User: A leucine lies among charged side chains on the strands of this target, the large polyvalent protein associated domain-containing protein from Bacteroidota. How does the nanobody meet that site?

Target: MKIRIKGNSVRFRLTKTEVEELCSKGAIEEVTHFKNKPFAYAVKRTTKEGIHATFEQDAITLHVDERLLDGWNHNDKVGFDHAEKIDSETTLSILLEKDFVCLDERLEDQSDNYPNPKMESQY

Starting nanobody: QVQLVESGGGLVQAGDSLRLSCAASGRTTGIYEMGWFRQAPGKERERVASINWYDGSTDYADSVKGRFTISRDNAKRTLYLQMNTLKPEDTAVYYCAALDLDGKTYWGQGTQVTVSS

A model of the two together, with the target as the first chain:
Amino acid sequence: MKIRIKGNSVRFRLTKTEVEELCSKGAIEEVTHFKNKPFAYAVKRTTKEGIHATFEQDAITLHVDERLLDGWNHNDKVGFDHAEKIDSETTLSILLEKDFVCLDERLEDQSDNYPNPKMESQY
Amino acid sequence: QVQLVESGGGLVQAGDSLRLSCAASGRTTGIYEMGWFRQAPGKERERVASINWYDGSTDYADSVKGRFTISRDNAKRTLYLQMNTLKPEDTAVYYCAALDLDGKTYWGQGTQVTVSS
């Protein structure tokens, strides 16, 4: 699972197996260990409408409406976005998406990544 | 919903530069990624460059890396491809493409680029 923080934005990318775990078990979590404490980032199913982000106890969590996740492991939907207003001048951009195969060679293992939809040879 | 129109193709000499434009019209909300594809006669369509619409991150095919630059102008709803140091191998029809969050793909009609030696 990949997280990207850039300015007032957070982007989560999930591989095929991670989307399957989220849809079947209702959660997916990763932990990065620092000397003084762990940092966690997670996606969790909720009954609340929409997508919301929390930062509590050194953990970033996306809370995702169970209705949005219903069938996401089996459909062509790329992901979900939300612009969460924090205050009158501040908006948090949220993106949860499938992790797609890149164009160029990468050092990372992409065997569990989604094929790029624009490269479909089907009909 | 989204309509894409390419322009800026033409006939140029090897080593020249060319800039392609793609004007997007209609509903542009929920666009996840845009990119450029190309197809030479008798060859499969290949992905050339892409830009993520949320964070501006780019991805390039190895064959064009360092020569081509993808960019966008959100205010004009326009995608660009700056093509430098053109080679005869770059001769193709160039297509603009968009992918939305629902997984739908939209294609332009293409613009011809011809690079003579």

Advisor: The structures, and whether each edit helps or hurts binding, are computed predictions that no measurement confirms. Numbering is sequential along each chain, not an antibody scheme.

The leucine is target L95, touched by binder Y54 in CDR2. Binder D55 pairs with target R4 and R11, while CDR1 and CDR3 gather around target V78. The framework rests against the target loop carrying K118 and M119.

User: What do Y32A and D59A do to the binder?

Advisor: Predicted affinity falls sharply. Y32 lies against target V78, E97 and F100 and hydrogen-bonds to E97, while D59 bonds to the target's L103 backbone and pairs with R106. Alanine can make none of these side-chain bonds. The variant has no reliable pose, and the two losses cannot be separated.

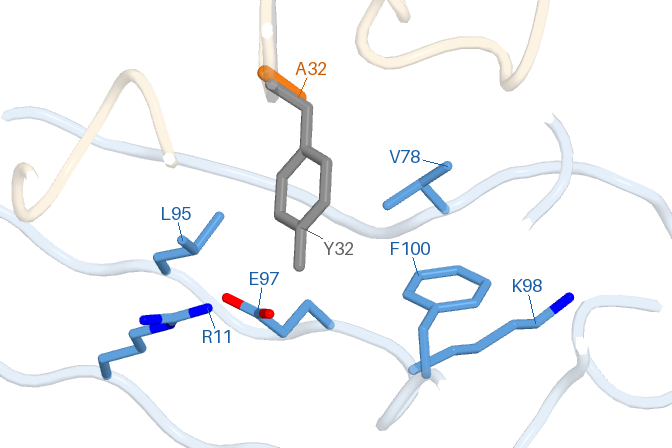
Y32A overlaid on the earlier pose near target V78, E97 and F100, with the old side chain gray, the new orange and target residues blue. Each close-up shows one of several predicted models, with close polar atoms joined by dashes; the description keeps to bonds found in a majority of the models.

User: What about S50N with S57T?

Advisor: Predicted affinity stays about level, and the start remains the running best. These CDR2 serines only graze the target, S50 at L103 and S57 at R4 and R11. The pose shifts, but N50 finds no lasting contact and T57 merely brushes R4.

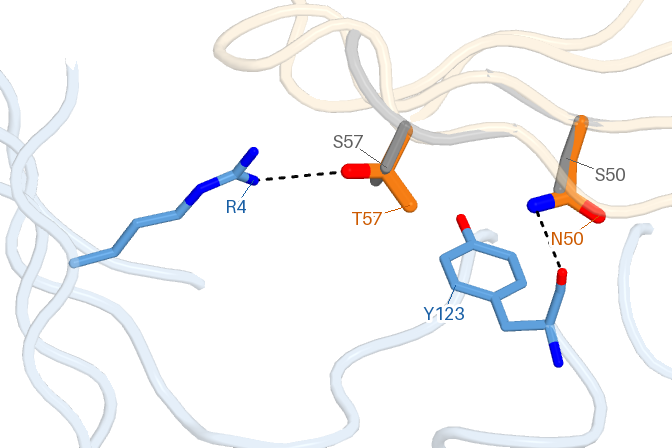
S57T and S50N near target R4 and Y123, with the old binder overlaid on the new pose.

User: And S50N with L99Y?

Advisor: This step is predicted to impair binding severely. L99 in CDR3 fits against target V78, P117 and K118, and the variant cannot be placed with confidence. Since S50N is tolerated in the previous step, the likelier problem is a tyrosine too large for that space.

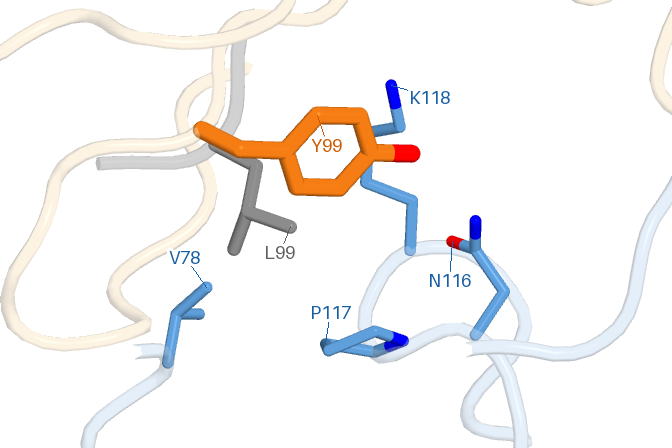
L99Y overlaid on the earlier pose near target V78, P117 and K118.

User: How do Y32L and L101M fare?

Advisor: Predicted affinity falls steeply. Leucine at 32 lacks the ring and hydroxyl that meet target F100 and E97. L101 in CDR3 touches target G79 and D81 and bonds backbone to backbone with V78. Without a dependable pose, methionine's effect there is unclear.

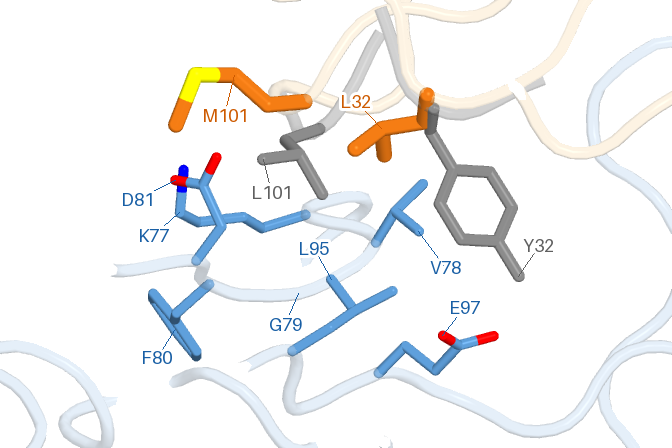
L101M and Y32L overlaid on the earlier pose near target V78, D81 and E97.

User: What happens with A98Y and G103Y?

Advisor: They are predicted to impair binding. Y103 reaches target D76, V78, F100 and P117, where glycine hardly makes contact. However, Y98 finds no steady partner and binder L99 loses target V78, so the added bulk may disturb how CDR3 sits.

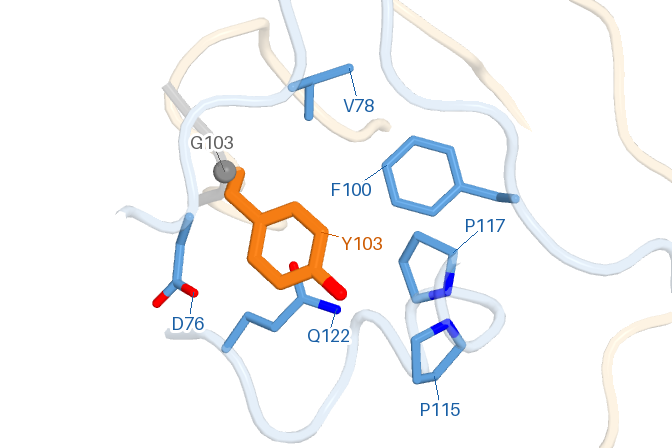
G103Y beside target D76, V78, F100 and P117.

User: And Y54F with L101F?

Advisor: Predicted affinity rises, making this the running best. F54 gives up tyrosine's hydrogen bond to target D81 and settles on S9, S93, I94 and L95. F101 keeps the backbone bond to target V78 and extends its packing to V78, F80 and L95. Two nonpolar rings now meet the leucine, plausibly burying it better, though neither edit is tested alone.

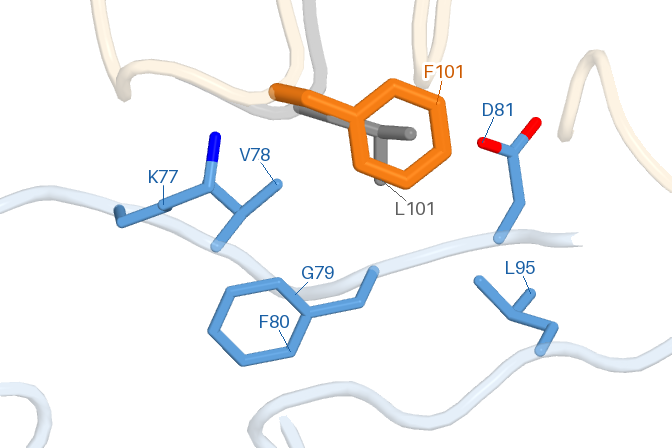
L101F beside target V78, F80, D81 and L95.

User: What do S50I and D59E do on that background?

Advisor: They are predicted to improve binding, and both carry forward. I50 lightly touches target L103, where serine has no steady contact. E59 keeps aspartate's contacts with target C102 and L103 and remains near the like-charged D104. Such small differences do not clearly explain the gain.

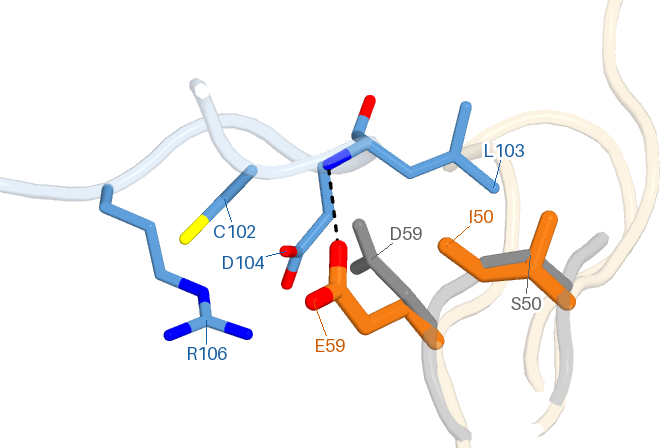
D59E and S50I beside target C102, L103, D104 and R106.

User: How about F101T and D102Y?

Advisor: A large fall in predicted affinity follows. Threonine is probably too small to replace a ring spanning target V78 to D81 and L95. D102 only skims target D76 and K77 here, but its replacement may contribute too, and no trustworthy pose emerges.

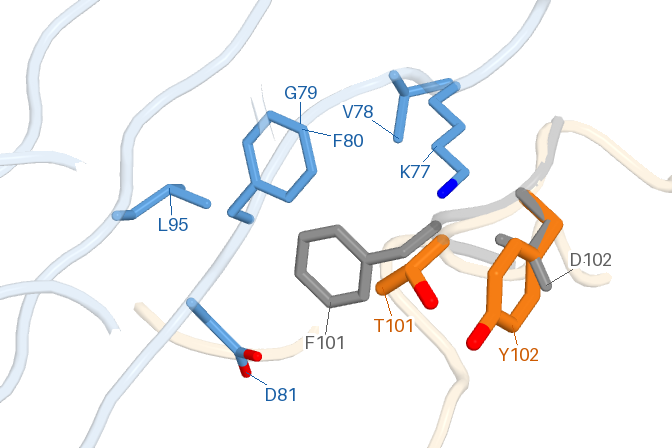
F101T and D102Y overlaid on the earlier pose near target K77, V78, F80 and L95.

User: And I50S with A97Q?

Advisor: Predicted affinity falls. Either residue at 50 just grazes target L103, and neither at 97 holds a target contact. Binder E59 even gains a salt bridge to target R106, so the contacts leave this result unexplained.

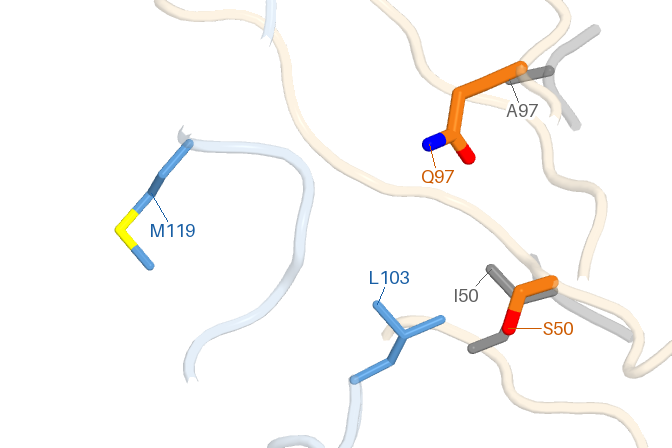
I50S and A97Q with target L103 and M119.

User: What comes of F54Y and E59D?

Advisor: Restoring these starting residues is predicted to impair binding. Y54 hydrogen-bonds to the target backbone at S93 and I94 but leaves S9 and R11, while D59 adds a salt bridge to target R106. The new polar bonds may not repay the cost of stripping water from those groups.

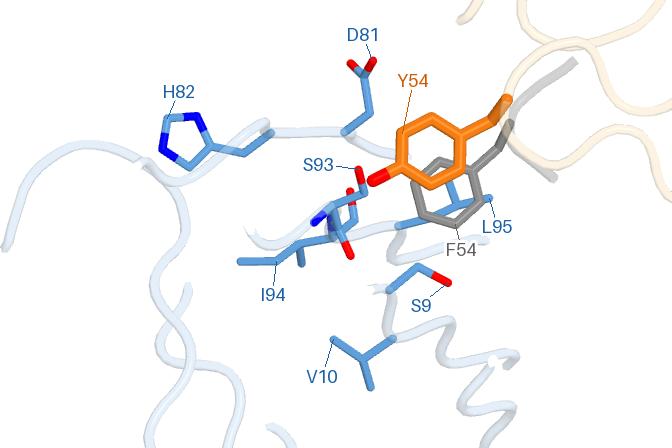
F54Y beside target S9, D81, S93, I94 and L95.

User: What if F54Y comes with D55S?

Advisor: Predicted affinity falls a long way. Y54 again leaves target S9 and R11, S55 loses aspartate's salt bridges to target R4 and R11, and the pose moves. The previous step shares F54Y and costs less, which suggests that the charge at 55 matters.

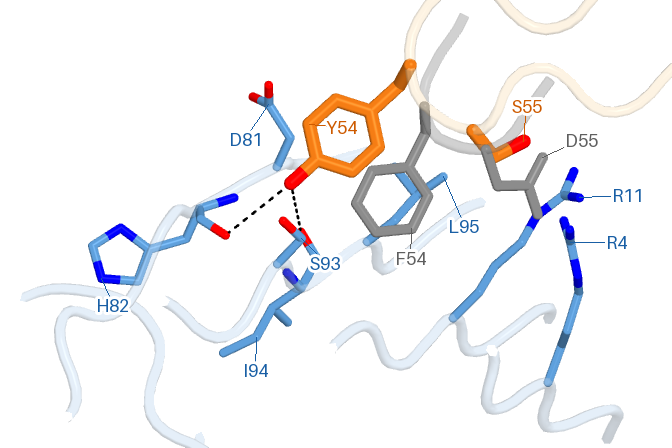
F54Y and D55S beside target R4, R11, D81 and L95.

User: And D55G with A98F?

Advisor: The pair is predicted to impair binding. Glycine forfeits the same salt bridges and only brushes target K6. F98, like alanine, has no lasting contact, and binder L99 again loses target V78. Either edit could be responsible.

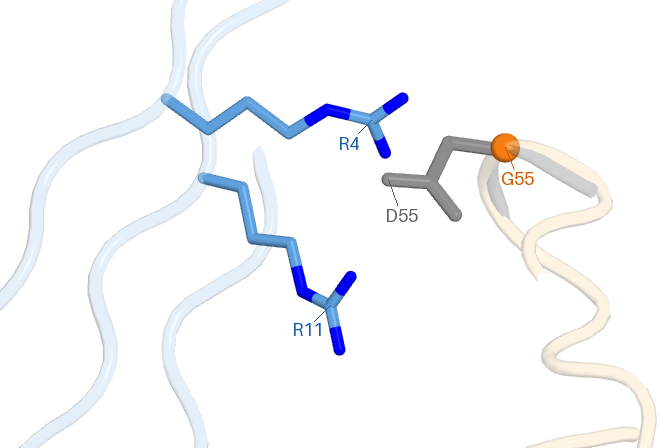
D55G beside target R4 and R11.

User: How do F54T and D102K turn out?

Advisor: Predicted affinity falls. T54 only skims target D81, S93 and L95, where phenylalanine packs across the strands. K102 stays as peripheral as aspartate, although it puts a positive charge near target K77. Lost packing is the more visible explanation.

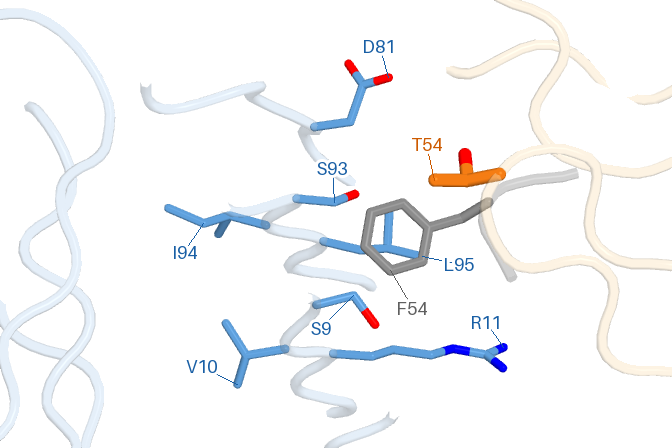
F54T beside target S9, R11, S93 and L95.

User: What about F54L and E59W?

Advisor: They are predicted to impair binding greatly. Leucine keeps 54 nonpolar but lacks the flat ring, and tryptophan replaces the carboxylate bonded to the target's L103 backbone. The variant's placement is too uncertain to show its contacts.

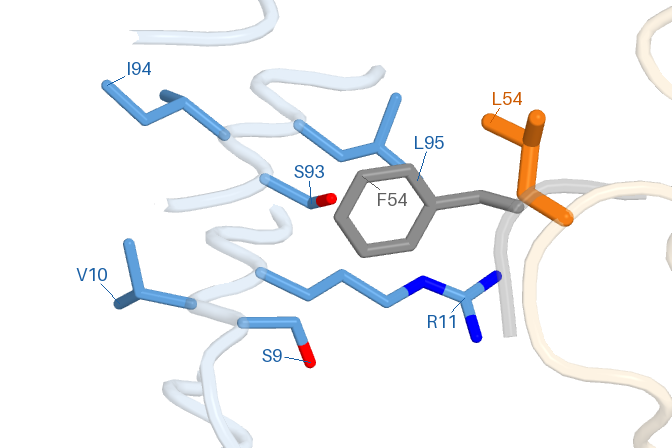
F54L overlaid on the earlier pose near target S9, R11, I94 and L95.

User: And S57E with Y106R?

Advisor: Predicted affinity rises, and both edits join the running best. S57 hydrogen-bonds to target R11, whereas E57 forms salt bridges with R11 and R13 and lies against R4. Binder N52 also gains contact with target R11, and binder R47 with target M119. Binder position 106 has no steady contact before or after, so charge matching at 57 is the likelier cause, though it is not isolated.

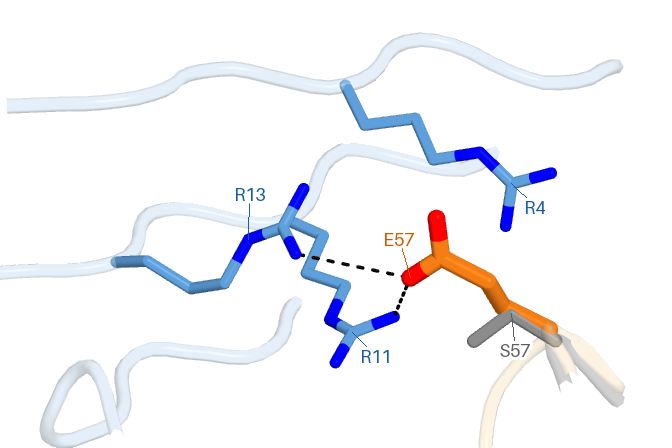
S57E beside target R4, R11 and R13.

User: What do L99V and G103R do?

Advisor: This step is predicted to impair binding. The shorter V99 loses leucine's contact with target P117. R103 reaches target V78, F100 and P117 and bonds to the P115 backbone. As with G103Y, new contacts at 103 accompany lost packing at 99, which may outweigh them.

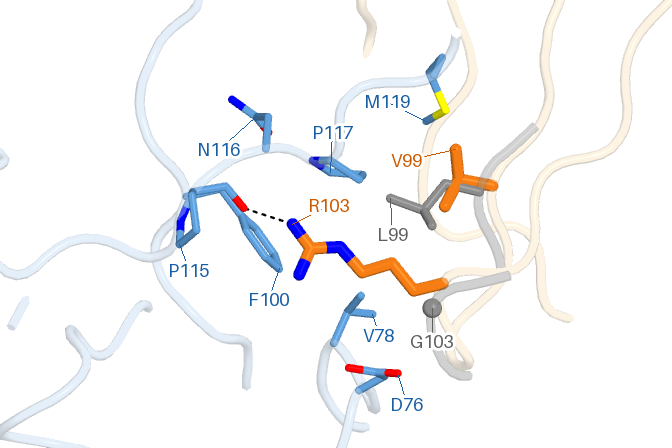
G103R and L99V beside target V78, F100, P115 and P117.

User: How about Y32H and T105H?

Advisor: Predicted affinity falls. H32 keeps target V78 and the hydrogen bond to E97 but no longer packs against E97 or F100. H105 gains target P117 and a bond to the K118 backbone. Tyrosine's broader packing may therefore matter beyond its hydrogen bond.

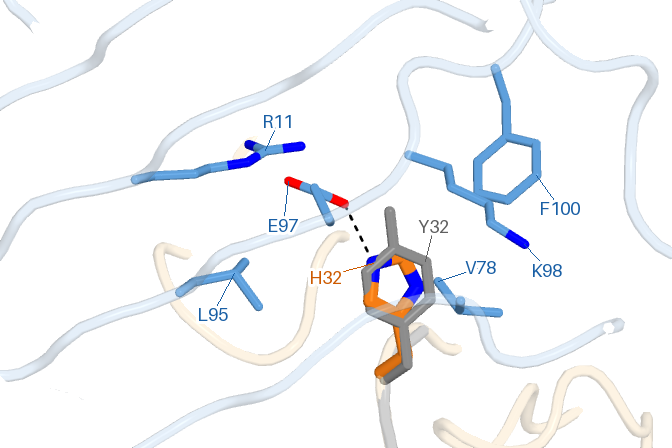
Y32H beside target V78, E97 and F100.

User: And I50Y with F54E?

Advisor: They are predicted to impair binding heavily. I50 now rests on target L103, where tyrosine may be too bulky. E54 would bring a negative charge onto the target's L95 patch, near D81. Both explanations are tentative because no reliable pose is found.

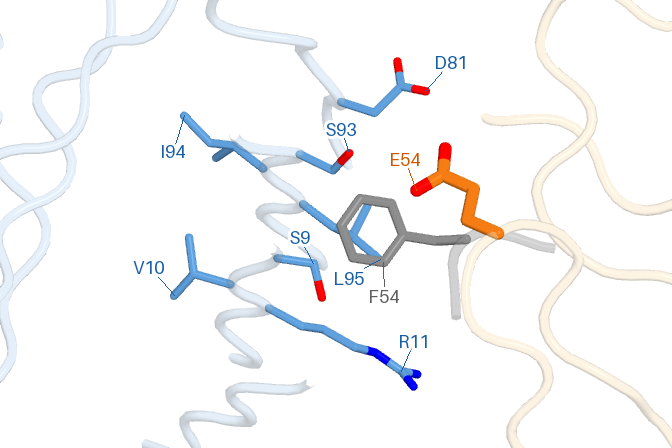
F54E overlaid on the earlier pose near target S9, D81, I94 and L95.

User: Which design is best overall?

Advisor: It carries S50I, Y54F, S57E, D59E, L101F and Y106R. Its predicted affinity is far above the start's, and its modelled interface is moderately confident.

Best design: QVQLVESGGGLVQAGDSLRLSCAASGRTTGIYEMGWFRQAPGKERERVAIINWFDGETEYADSVKGRFTISRDNAKRTLYLQMNTLKPEDTAVYYCAALDFDGKTRWGQGTQVTVSS

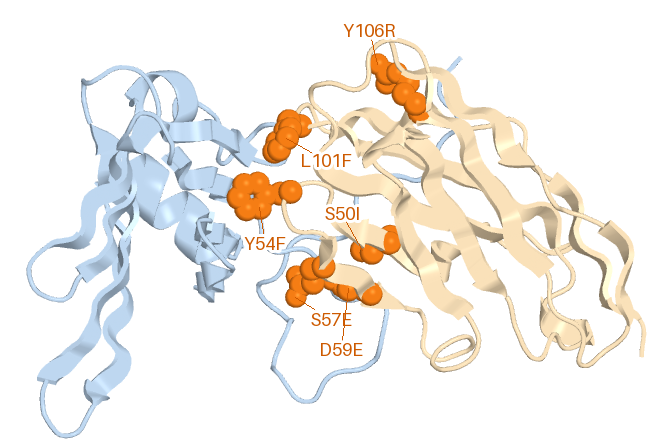
The whole final complex, with the target pale blue, the binder pale orange and side chains that differ from the start as orange spheres.

User: What does this target want from a binder?

Advisor: The predictions favor phenylalanines at binder 54 and 101 around target L95, with the backbone of 101 bonded to target V78. Beside them, they favor acidic residues at 55 and 57 facing target R4, R11 and R13. Tyrosine at 32 suits target E97 and F100, and leucine at 99 suits target P117. Near target L103, the preferred pair is isoleucine at 50 and glutamate at 59. Because the edits come in pairs, these individual preferences are inferences.

The predictions argue against shrinking the aromatic residues, making 54 polar, removing the charge at 55, or crowding CDR3 at 98, 99 and 103. Extra contacts elsewhere tend not to raise predicted affinity when existing packing is lost.